# A three-helix minibinder against a DUF721 domain-containing protein

A methionine sat at the heart of this site, flanked by leucines and isoleucines along a helical stretch of the target, a DUF721 domain-containing protein from unclassified Gammaproteobacteria. The binder was a 66-residue miniprotein with three helices. All structures and binding effects described here were computed, so however believable they look, none was measured.

Target sequence: MIRKNPSSISKILNSKLGKMSNLIKEINRHNKITSKIKGLLPKEDADHLVDANISKDGTLILLVDSSEWAARIRYIAPDLVKKKIIVKVLPQKN

Starting binder: DEFEEYLRRKGGFYARAYREFRSIAREIIIEVAEADPSPRILERIRRFLEFAEEGFRELIFRNRRN

The predicted pose of the binder on its target:
């Protein structure tokens, strides 16, 4: 095993913590977009929105907890946002 | 546990991000342990990573109350 000095530990930490910071930024992005979309939806629909994100091409991707609520949100969302929208359903246990 | 069930409900992005976080933390421990034999420094880093993981979990949990 090759022994390394304290500056090597600092280099390891700086590199790896940068990667962790990027993950945190991605989580915060998802949380912010989800909150924004929930604020535009009626409360009963918003309660069924699990996650929202905007893809690189500008598409709004909505994750909903059931097929019934997804169908309802597909009908409502185009009137609320001027983006291409894809609504997905959270995988069921079965 | 409650976090694991919530993580499954949030979907693939959150689960993948958490797994990557855990992987990076493990790499830090392994590489630091190989670089410096000081038990005090290694213990401080372990405790920091445990704290960081709790913070990371809380970020994922943030929406559970909405």
């Amino acid at each position: 095993m090759i022994r390394k000095n304290p500056s090597s530990i600092s280099k390891i930490l700086n590199s790896k913590l940068g990667k962790m910071s990027n993950l945190i930024k991605e989580i915060n992005r998802h949380n912010k977009i989800t909150s924004k979309i929930k604020g535009l939806l009626p409360k009963e629909d918003a309660d069924h929105l699990v996650d929202a994100n905007i893809s690189k091409d500008g598409t709004l991707i909505l994750l909903v907890d059931s097929s019934e609520w997804a169908a309802r949100i597909r009908y409502i969302a185009p009137d609320l946002v001027k983006k291409k929208i894809i609504v997905k359903v959270l995988p069921q246990k079965n | 546990d409650e976090f694991e069930e919530y993580l499954r409900r949030k979907g693939g992005f959150y689960a993948r991000a958490y797994r990557e976080f855990r992987s990076i933390a493990r790499e830090i421990i392994i590489e630091v342990a190989e670089a410096d034999p000081s038990p005090r420094i290694l213990e401080r880093i372990r405790r920091f990573l445990e704290f960081a993981e709790e913070g990371f979990r809380e970020l994922i949990f943030r929406n559970r109350r909405n």

At the start, the target's M20 was enclosed by binder residues F21, I24 and L49. Binder F13, Y14 and F56 gathered around the target's I27, while binder E27 and E31 formed salt bridges with its K16. A script chose the mutations, and each mutant was built on and compared with the incumbent, the best design up to that point.

## P37A

Binder P37, in the loop between helices 2 and 3, had no lasting contact with the target. With alanine there, predicted affinity was essentially unchanged, and the starting design remained the incumbent. A37 only grazed the target's I9, which suggested that the proline ring mattered little.

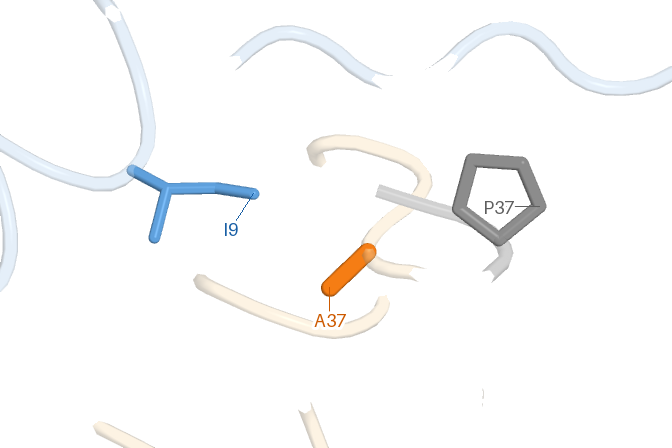
P37A beside the target's I9, with the old side chain in gray, the new one in orange and target residues in blue. Each close-up shows one of several predicted models, with close polar atoms joined by dashes; the text counts only contacts that most of the models share.

## R65P

Binder R65, the next-to-last residue, made no steady contact either. Proline raised predicted affinity, and this mutant became the incumbent.

P65 packed against the target's D65 and L90. Binder helix 1 also engaged the target's C-terminal tail: R9 lay against K93 and hydrogen-bonded to the backbone of P91, and E5 bonded to the backbone of N94. In exchange, hydrogen bonds were lost from binder K10 to the target's V50 backbone and from binder Y14 and N63 to its N31. Proline restricts the backbone and offers a compact nonpolar ring, so it may have settled the binder's loose end in a position that suited these new contacts.

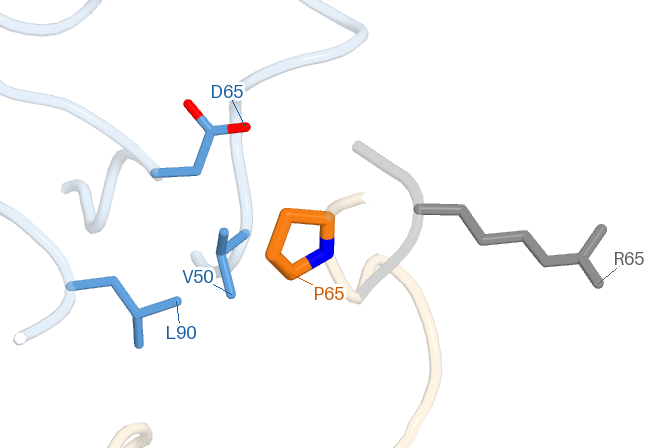
R65P with the target's V50, D65 and L90.

## D36G and R62K

Binder D36, in the loop after helix 2, formed a salt bridge with the target's R3, and binder R62 lightly touched its N31 and V50. Predicted affinity fell sharply when both were mutated, and neither change was kept.

G36 merely brushed the target's R3 and K4, and K62 its N31. Binder E5 and R9 lost their hydrogen bonds to the target's tail. Removal of the salt bridge was a plausible cause, though this mutant alone could not apportion the loss.

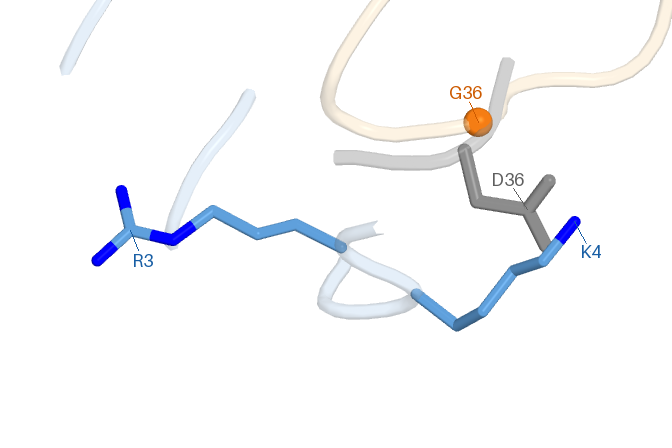
D36G with the target's R3 and K4.

## K10L

In the incumbent, K10 of binder helix 1 made glancing contact with the target's V50, D51, L63 and L90. Leucine lowered predicted affinity and was dropped.

L10 still barely reached the three nonpolar residues and no longer reached D51. Binder N63 came off the target's V50, and binder P65 off its D65. Leucine thus added no real packing, and it may have cost a favorable positive charge near the target's aspartate.

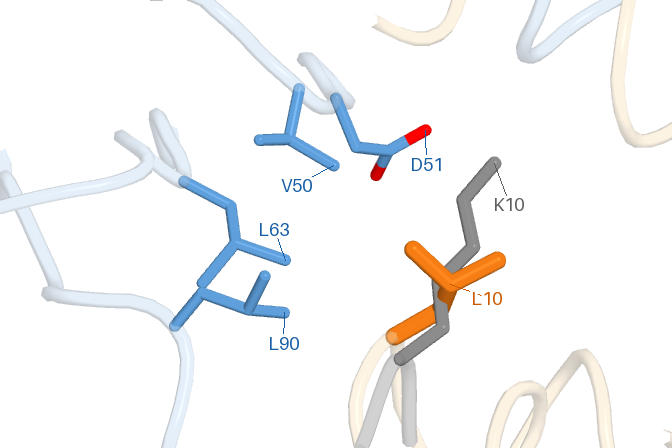
K10L among the target's V50, D51, L63 and L90.

## D36G

This mutant changed only binder D36, the salt-bridge partner of the target's R3. Predicted affinity fell, though less than when R62K came with it, and the incumbent stood.

G36 had no steady contact, and the hydrogen bonds from binder E5 and R9 to the target's tail again disappeared. The aspartate probably helped tether the target's basic N-terminus, and glycine may also have loosened the binder's loop.

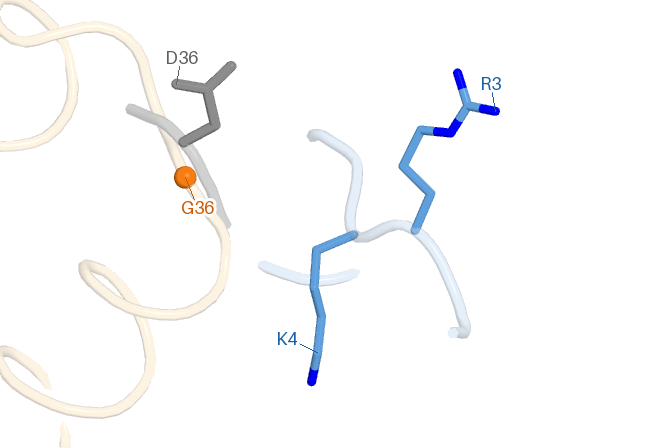
D36G on its own, near the target's R3 and K4.

## F56N

F56, on binder helix 3, lay across the target's L23, I24 and I27. Substituting asparagine brought predicted affinity down, so the phenylalanine stayed.

N56 retained only a faint contact with the target's I27. Binder K10 regained its bond to the target's V50 backbone, while binder R9 lost its hold on L90 and P91. A small polar amide was presumably a poor cover for an aliphatic patch that had been buried under an aromatic ring.

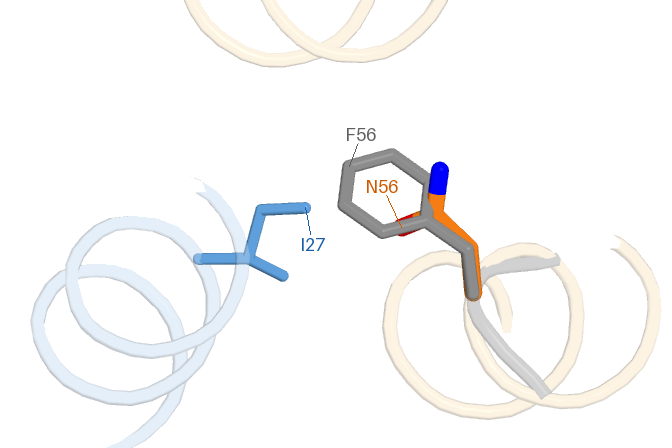
F56N next to the target's I27.

## R9K and D36Y

Binder R9 packed along the target's L90, Q92 and K93 and hydrogen-bonded to the P91 backbone, while binder D36 paired with its R3. The double mutant showed a large fall in predicted affinity and was discarded.

K9 only skimmed the target's V50 and L90. Y36 packed against its K4, N5, S8 and I9 and bonded to the N5 backbone, but these new contacts did not rescue the design. Lysine kept the charge without arginine's reach or flat guanidinium group, and tyrosine gave up the salt bridge. Either could have contributed.

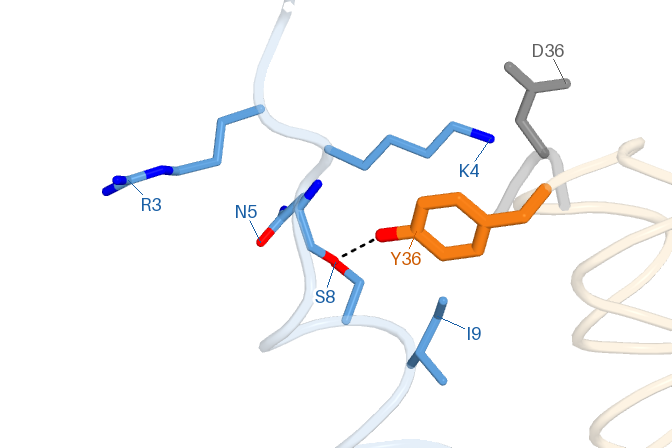
D36Y with the target's R3, K4, N5, S8 and I9.

## R9Q and I28T

Here binder R9, which held the target's tail, was mutated along with I28 of helix 2, which rested on the target's K16. Again predicted affinity fell steeply, and the incumbent was retained.

T28 still packed on the target's K16, whereas Q9 made only weak contact with V50 and L90. Both substitutes for arginine had now let go of the tail, which pointed toward position 9, although neither was tested alone.

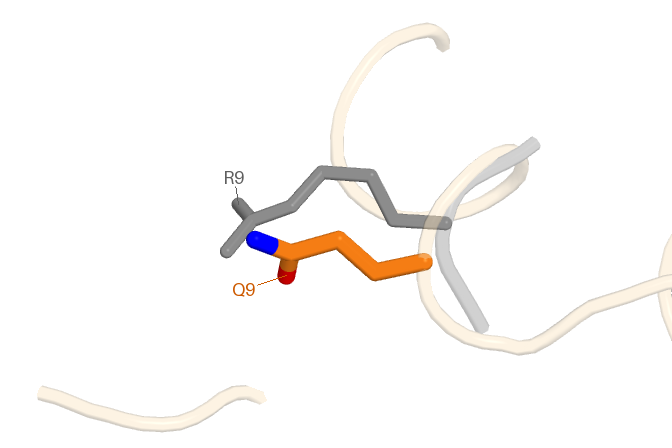
R9Q, with no target residue close enough to be drawn.

## F21L and F56Y

Binder F21 packed against the target's M20, and binder F56 against its L23, I24 and I27. Together the mutations caused a large drop in predicted affinity and were rejected.

L21 kept the target's M20 and added L23, but Y56 left its patch and barely reached M20. Binder Y14 also lost the target's I27. Tyrosine's hydroxyl may have been hard to bury there, consistent with the result for polar asparagine, though a cost from F21L could not be excluded.

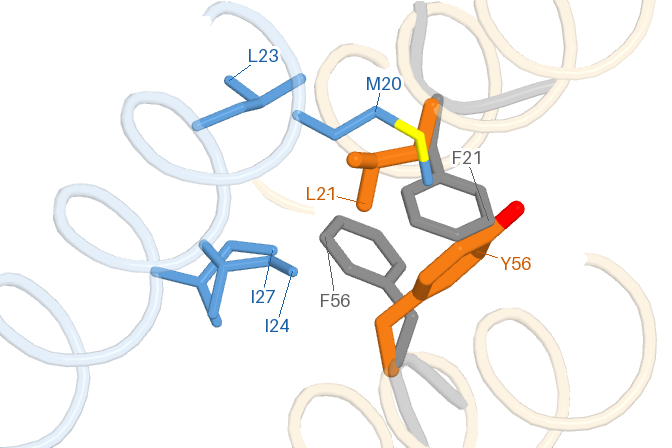
F21L and F56Y with the target's M20, L23, I24 and I27.

## I24M and R62K

Binder I24 sat against the target's K16, K19 and M20, and binder R62 grazed its N31 and V50. Predicted affinity held about level, leaving the incumbent in place.

M24 kept the target's K19 and M20 and traded K16 for L23, while K62 packed on N31. One flexible or branched nonpolar side chain seemed as good as another at position 24. R62K appeared tolerable here, so the contacts left its deeper loss alongside D36G unexplained.

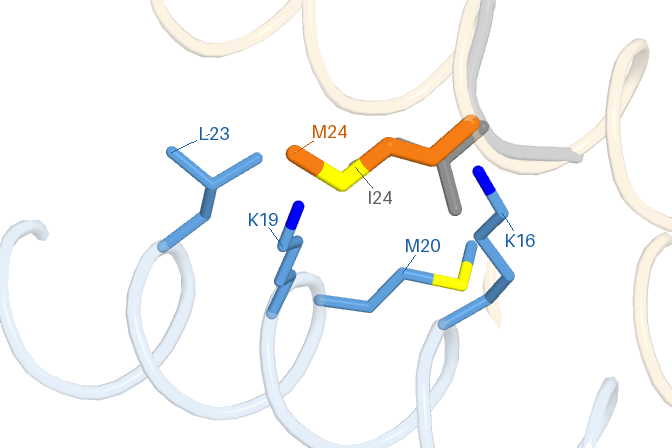
I24M with the target's K16, K19, M20 and L23.

## F13Y and P65I

Binder F13 packed on the target's E26, I27 and H30, and binder P65 on its D65 and L90. This pair sent predicted affinity far down and was not carried forward.

Y13 kept the same partners, but I65 had no stable contact, and the tail interactions that had arrived with R65P came undone. Loss of the proline was the likelier cause, though it was not isolated. Nonpolar character alone did not appear sufficient at position 65.

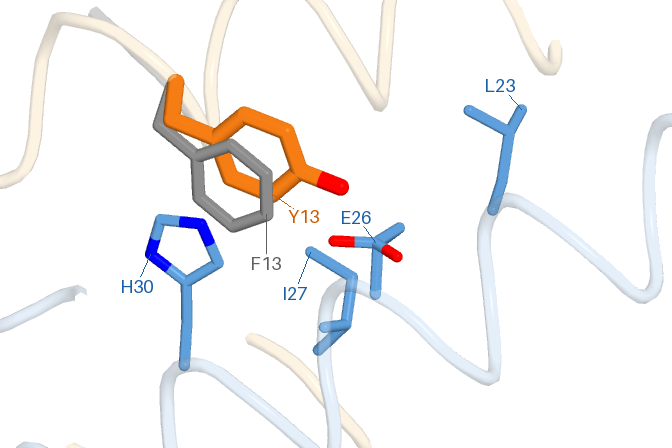
F13Y with the target's L23, E26, I27 and H30.

## E34L

E34, near the end of binder helix 2, barely reached the target's M1 and I2. Leucine made no appreciable difference to predicted affinity, so the incumbent stayed.

L34 only grazed the target's R3. This peripheral position probably buried too little surface for its chemistry to count.

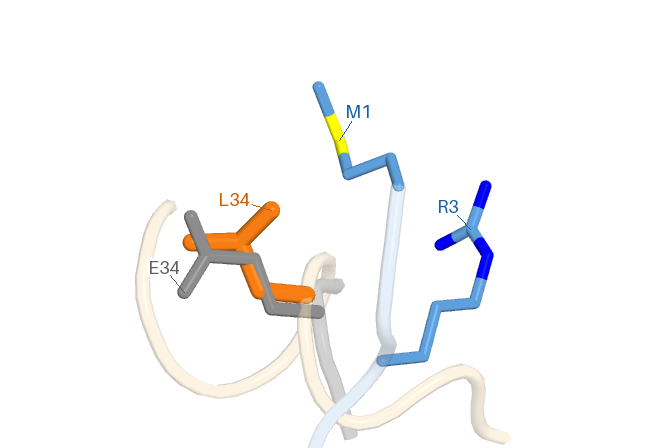
E34L near the target's M1 and R3.

## A17I

A17, on binder helix 2, was in slight contact with the target's L23 and I27. Predicted affinity fell with isoleucine, and the alanine was kept.

I17 packed on the target's L23, E26 and I27, and binder R16 gained a salt bridge with E26. However, binder F13 and Y14 both lost the target's I27. The bulkier side chain seemed to crowd out the aromatic rings, so filling this space likely displaced better contacts than it made.

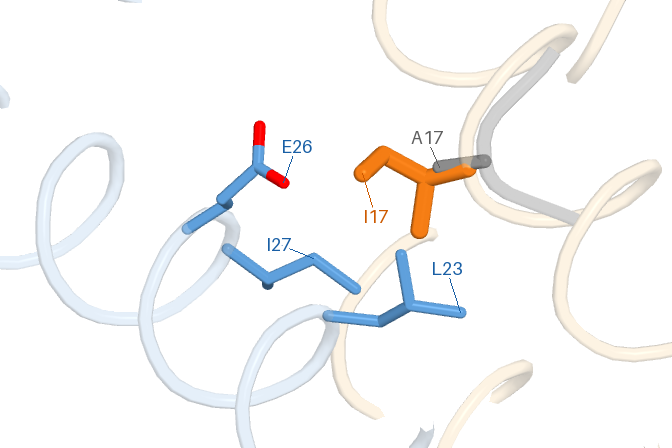
A17I against the target's L23, E26 and I27.

## R8L

R8, on binder helix 1, only brushed N94, the target's last residue. Changing it to leucine produced a steep fall in predicted affinity, and the mutant was set aside.

L8 made no steady contact, and binder E5 and R9 lost their hydrogen bonds to the target's tail. The arginine may have steadied its neighbors or attracted the terminal carboxylate, but its slight contact did not explain so large an effect.

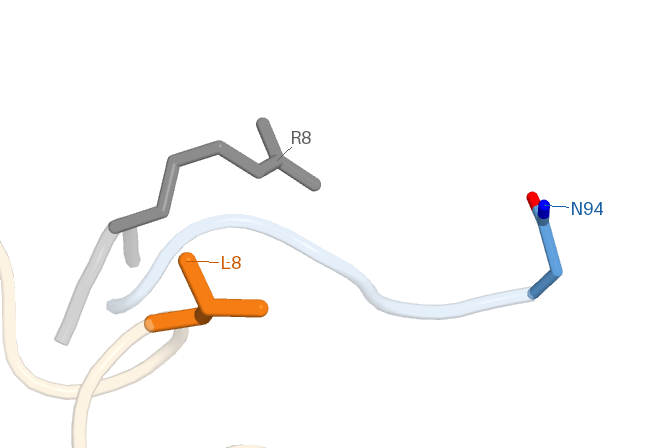
R8L near the target's N94.

## L59I

L59, late in binder helix 3, hydrogen-bonded through its backbone to the target's N31. With isoleucine, predicted affinity fell a long way, and the incumbent was unchanged.

I59 packed on the target's I27, but the bond to N31 was gone, as was the one from binder E5 to N94. Isoleucine branches close to the backbone and favors helices less than leucine, so it may have distorted the helix end that presented this bond.

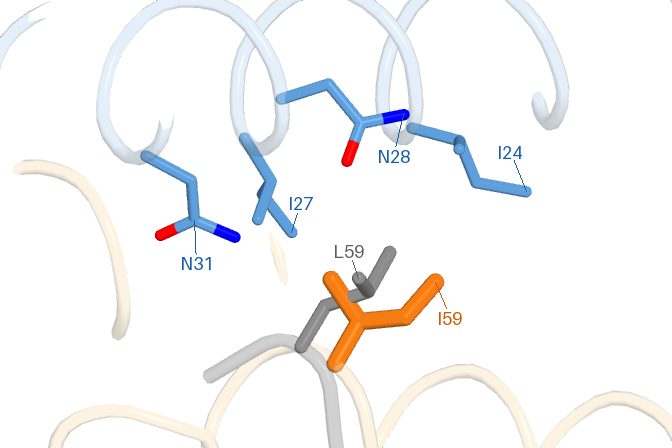
L59I with the target's I24, I27, N28 and N31.

## L49V and I60W

On binder helix 3, L49 packed against the target's M20, and I60 against its I27. Predicted affinity dropped heavily for this mutant, which was abandoned.

The complex could not be modelled with confidence, so no new contacts could be assigned. Valine may have left a gap beside the methionine, or tryptophan may have been too large for its place.

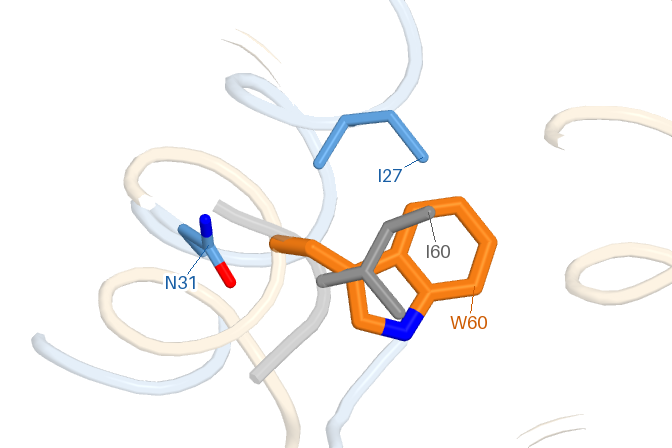
I60W laid onto the earlier design's pose, with the target's I27 and N31.

## P37A and I41E

Neither binder P37, in the loop, nor I41, early in helix 3, had a steady contact with the target. Predicted affinity rose, and the double mutant took over as the incumbent.

A37 and E41 each just touched the target's I9, and binder R62 now packed on its N31. These small changes did not explain the gain. Glutamate might have stabilized the start of the helix or complemented the target's basic N-terminus. P37A had been neutral on the starting design, which hinted at I41E, but that mutation was never tried alone.

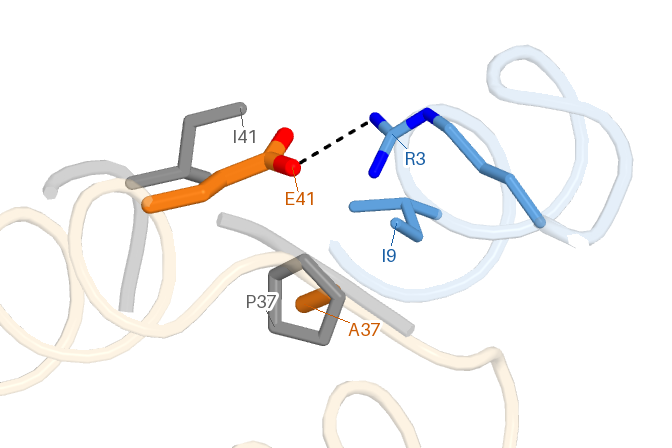
I41E and P37A near the target's R3 and I9.

## P65E

Binder P65 still rested on the target's D65 and L90. Glutamate cut predicted affinity sharply, so the proline remained.

E65 found no steady partner, and binder R9 lost the target's P91, Q92 and K93. Repulsion from the target's D65 may have contributed. However, arginine and isoleucine had also failed to make contact here, so proline's shape and rigidity were the more consistent explanation.

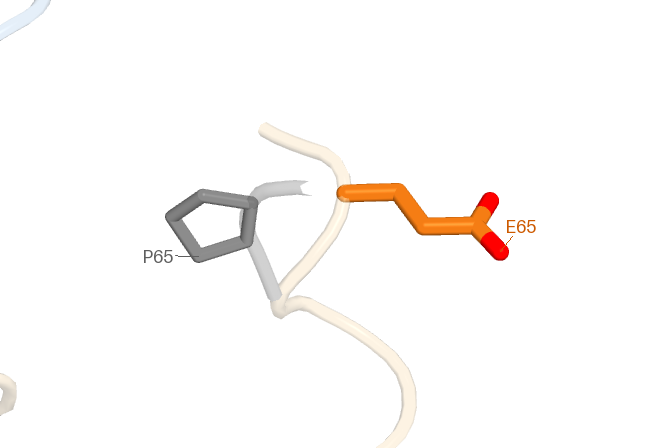
P65E, with no target residue near enough to be shown.

## The final design

The best design overall carried P37A, I41E and R65P. Its predicted affinity was far above that of the start, and its interface was modelled with confidence.

Final binder: DEFEEYLRRKGGFYARAYREFRSIAREIIIEVAEADASPRELERIRRFLEFAEEGFRELIFRNRPN

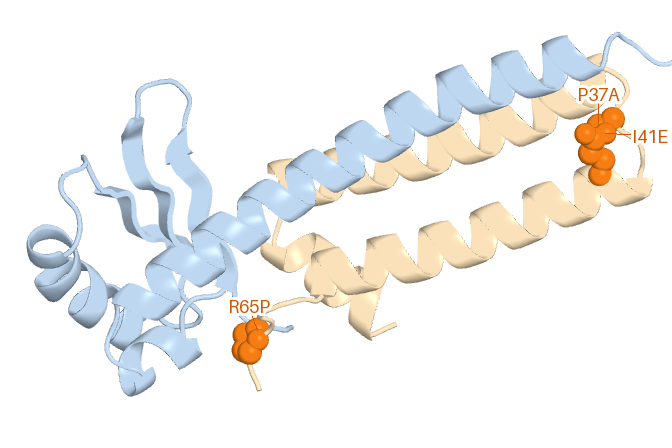
The final complex, with the target in pale blue, the binder in pale orange and the side chains that differ from the start as orange spheres.

## What the target wanted

The predictions favored a nonpolar face along the target's helical stretch. Binder F21, I24 and L49 surrounded the target's M20, F13 and Y14 met its I27, and F56 covered its L23, I24 and I27. Position 56 did best with phenylalanine, position 17 with a small side chain, and position 59 with leucine, whose backbone bonded to the target's N31. Methionine appeared acceptable at binder position 24.

Around this core, the favored designs kept acids facing the target's basic residues, with binder E27 and E31 at its K16 and binder D36 near its R3. They also held the target's C-terminal region through binder R9 and P65, with R8 and K10 retained alongside. Binder A37 and E41 were favored as a pair, for reasons that remained unclear.

The predictions argued against polar groups at binder position 56, branched bulk at 17, isoleucine at 59, leucine at 8 or 10, and replacing D36 or P65. Above all, they disfavored changes that loosened the hold on the target's tail, even when new contacts formed elsewhere.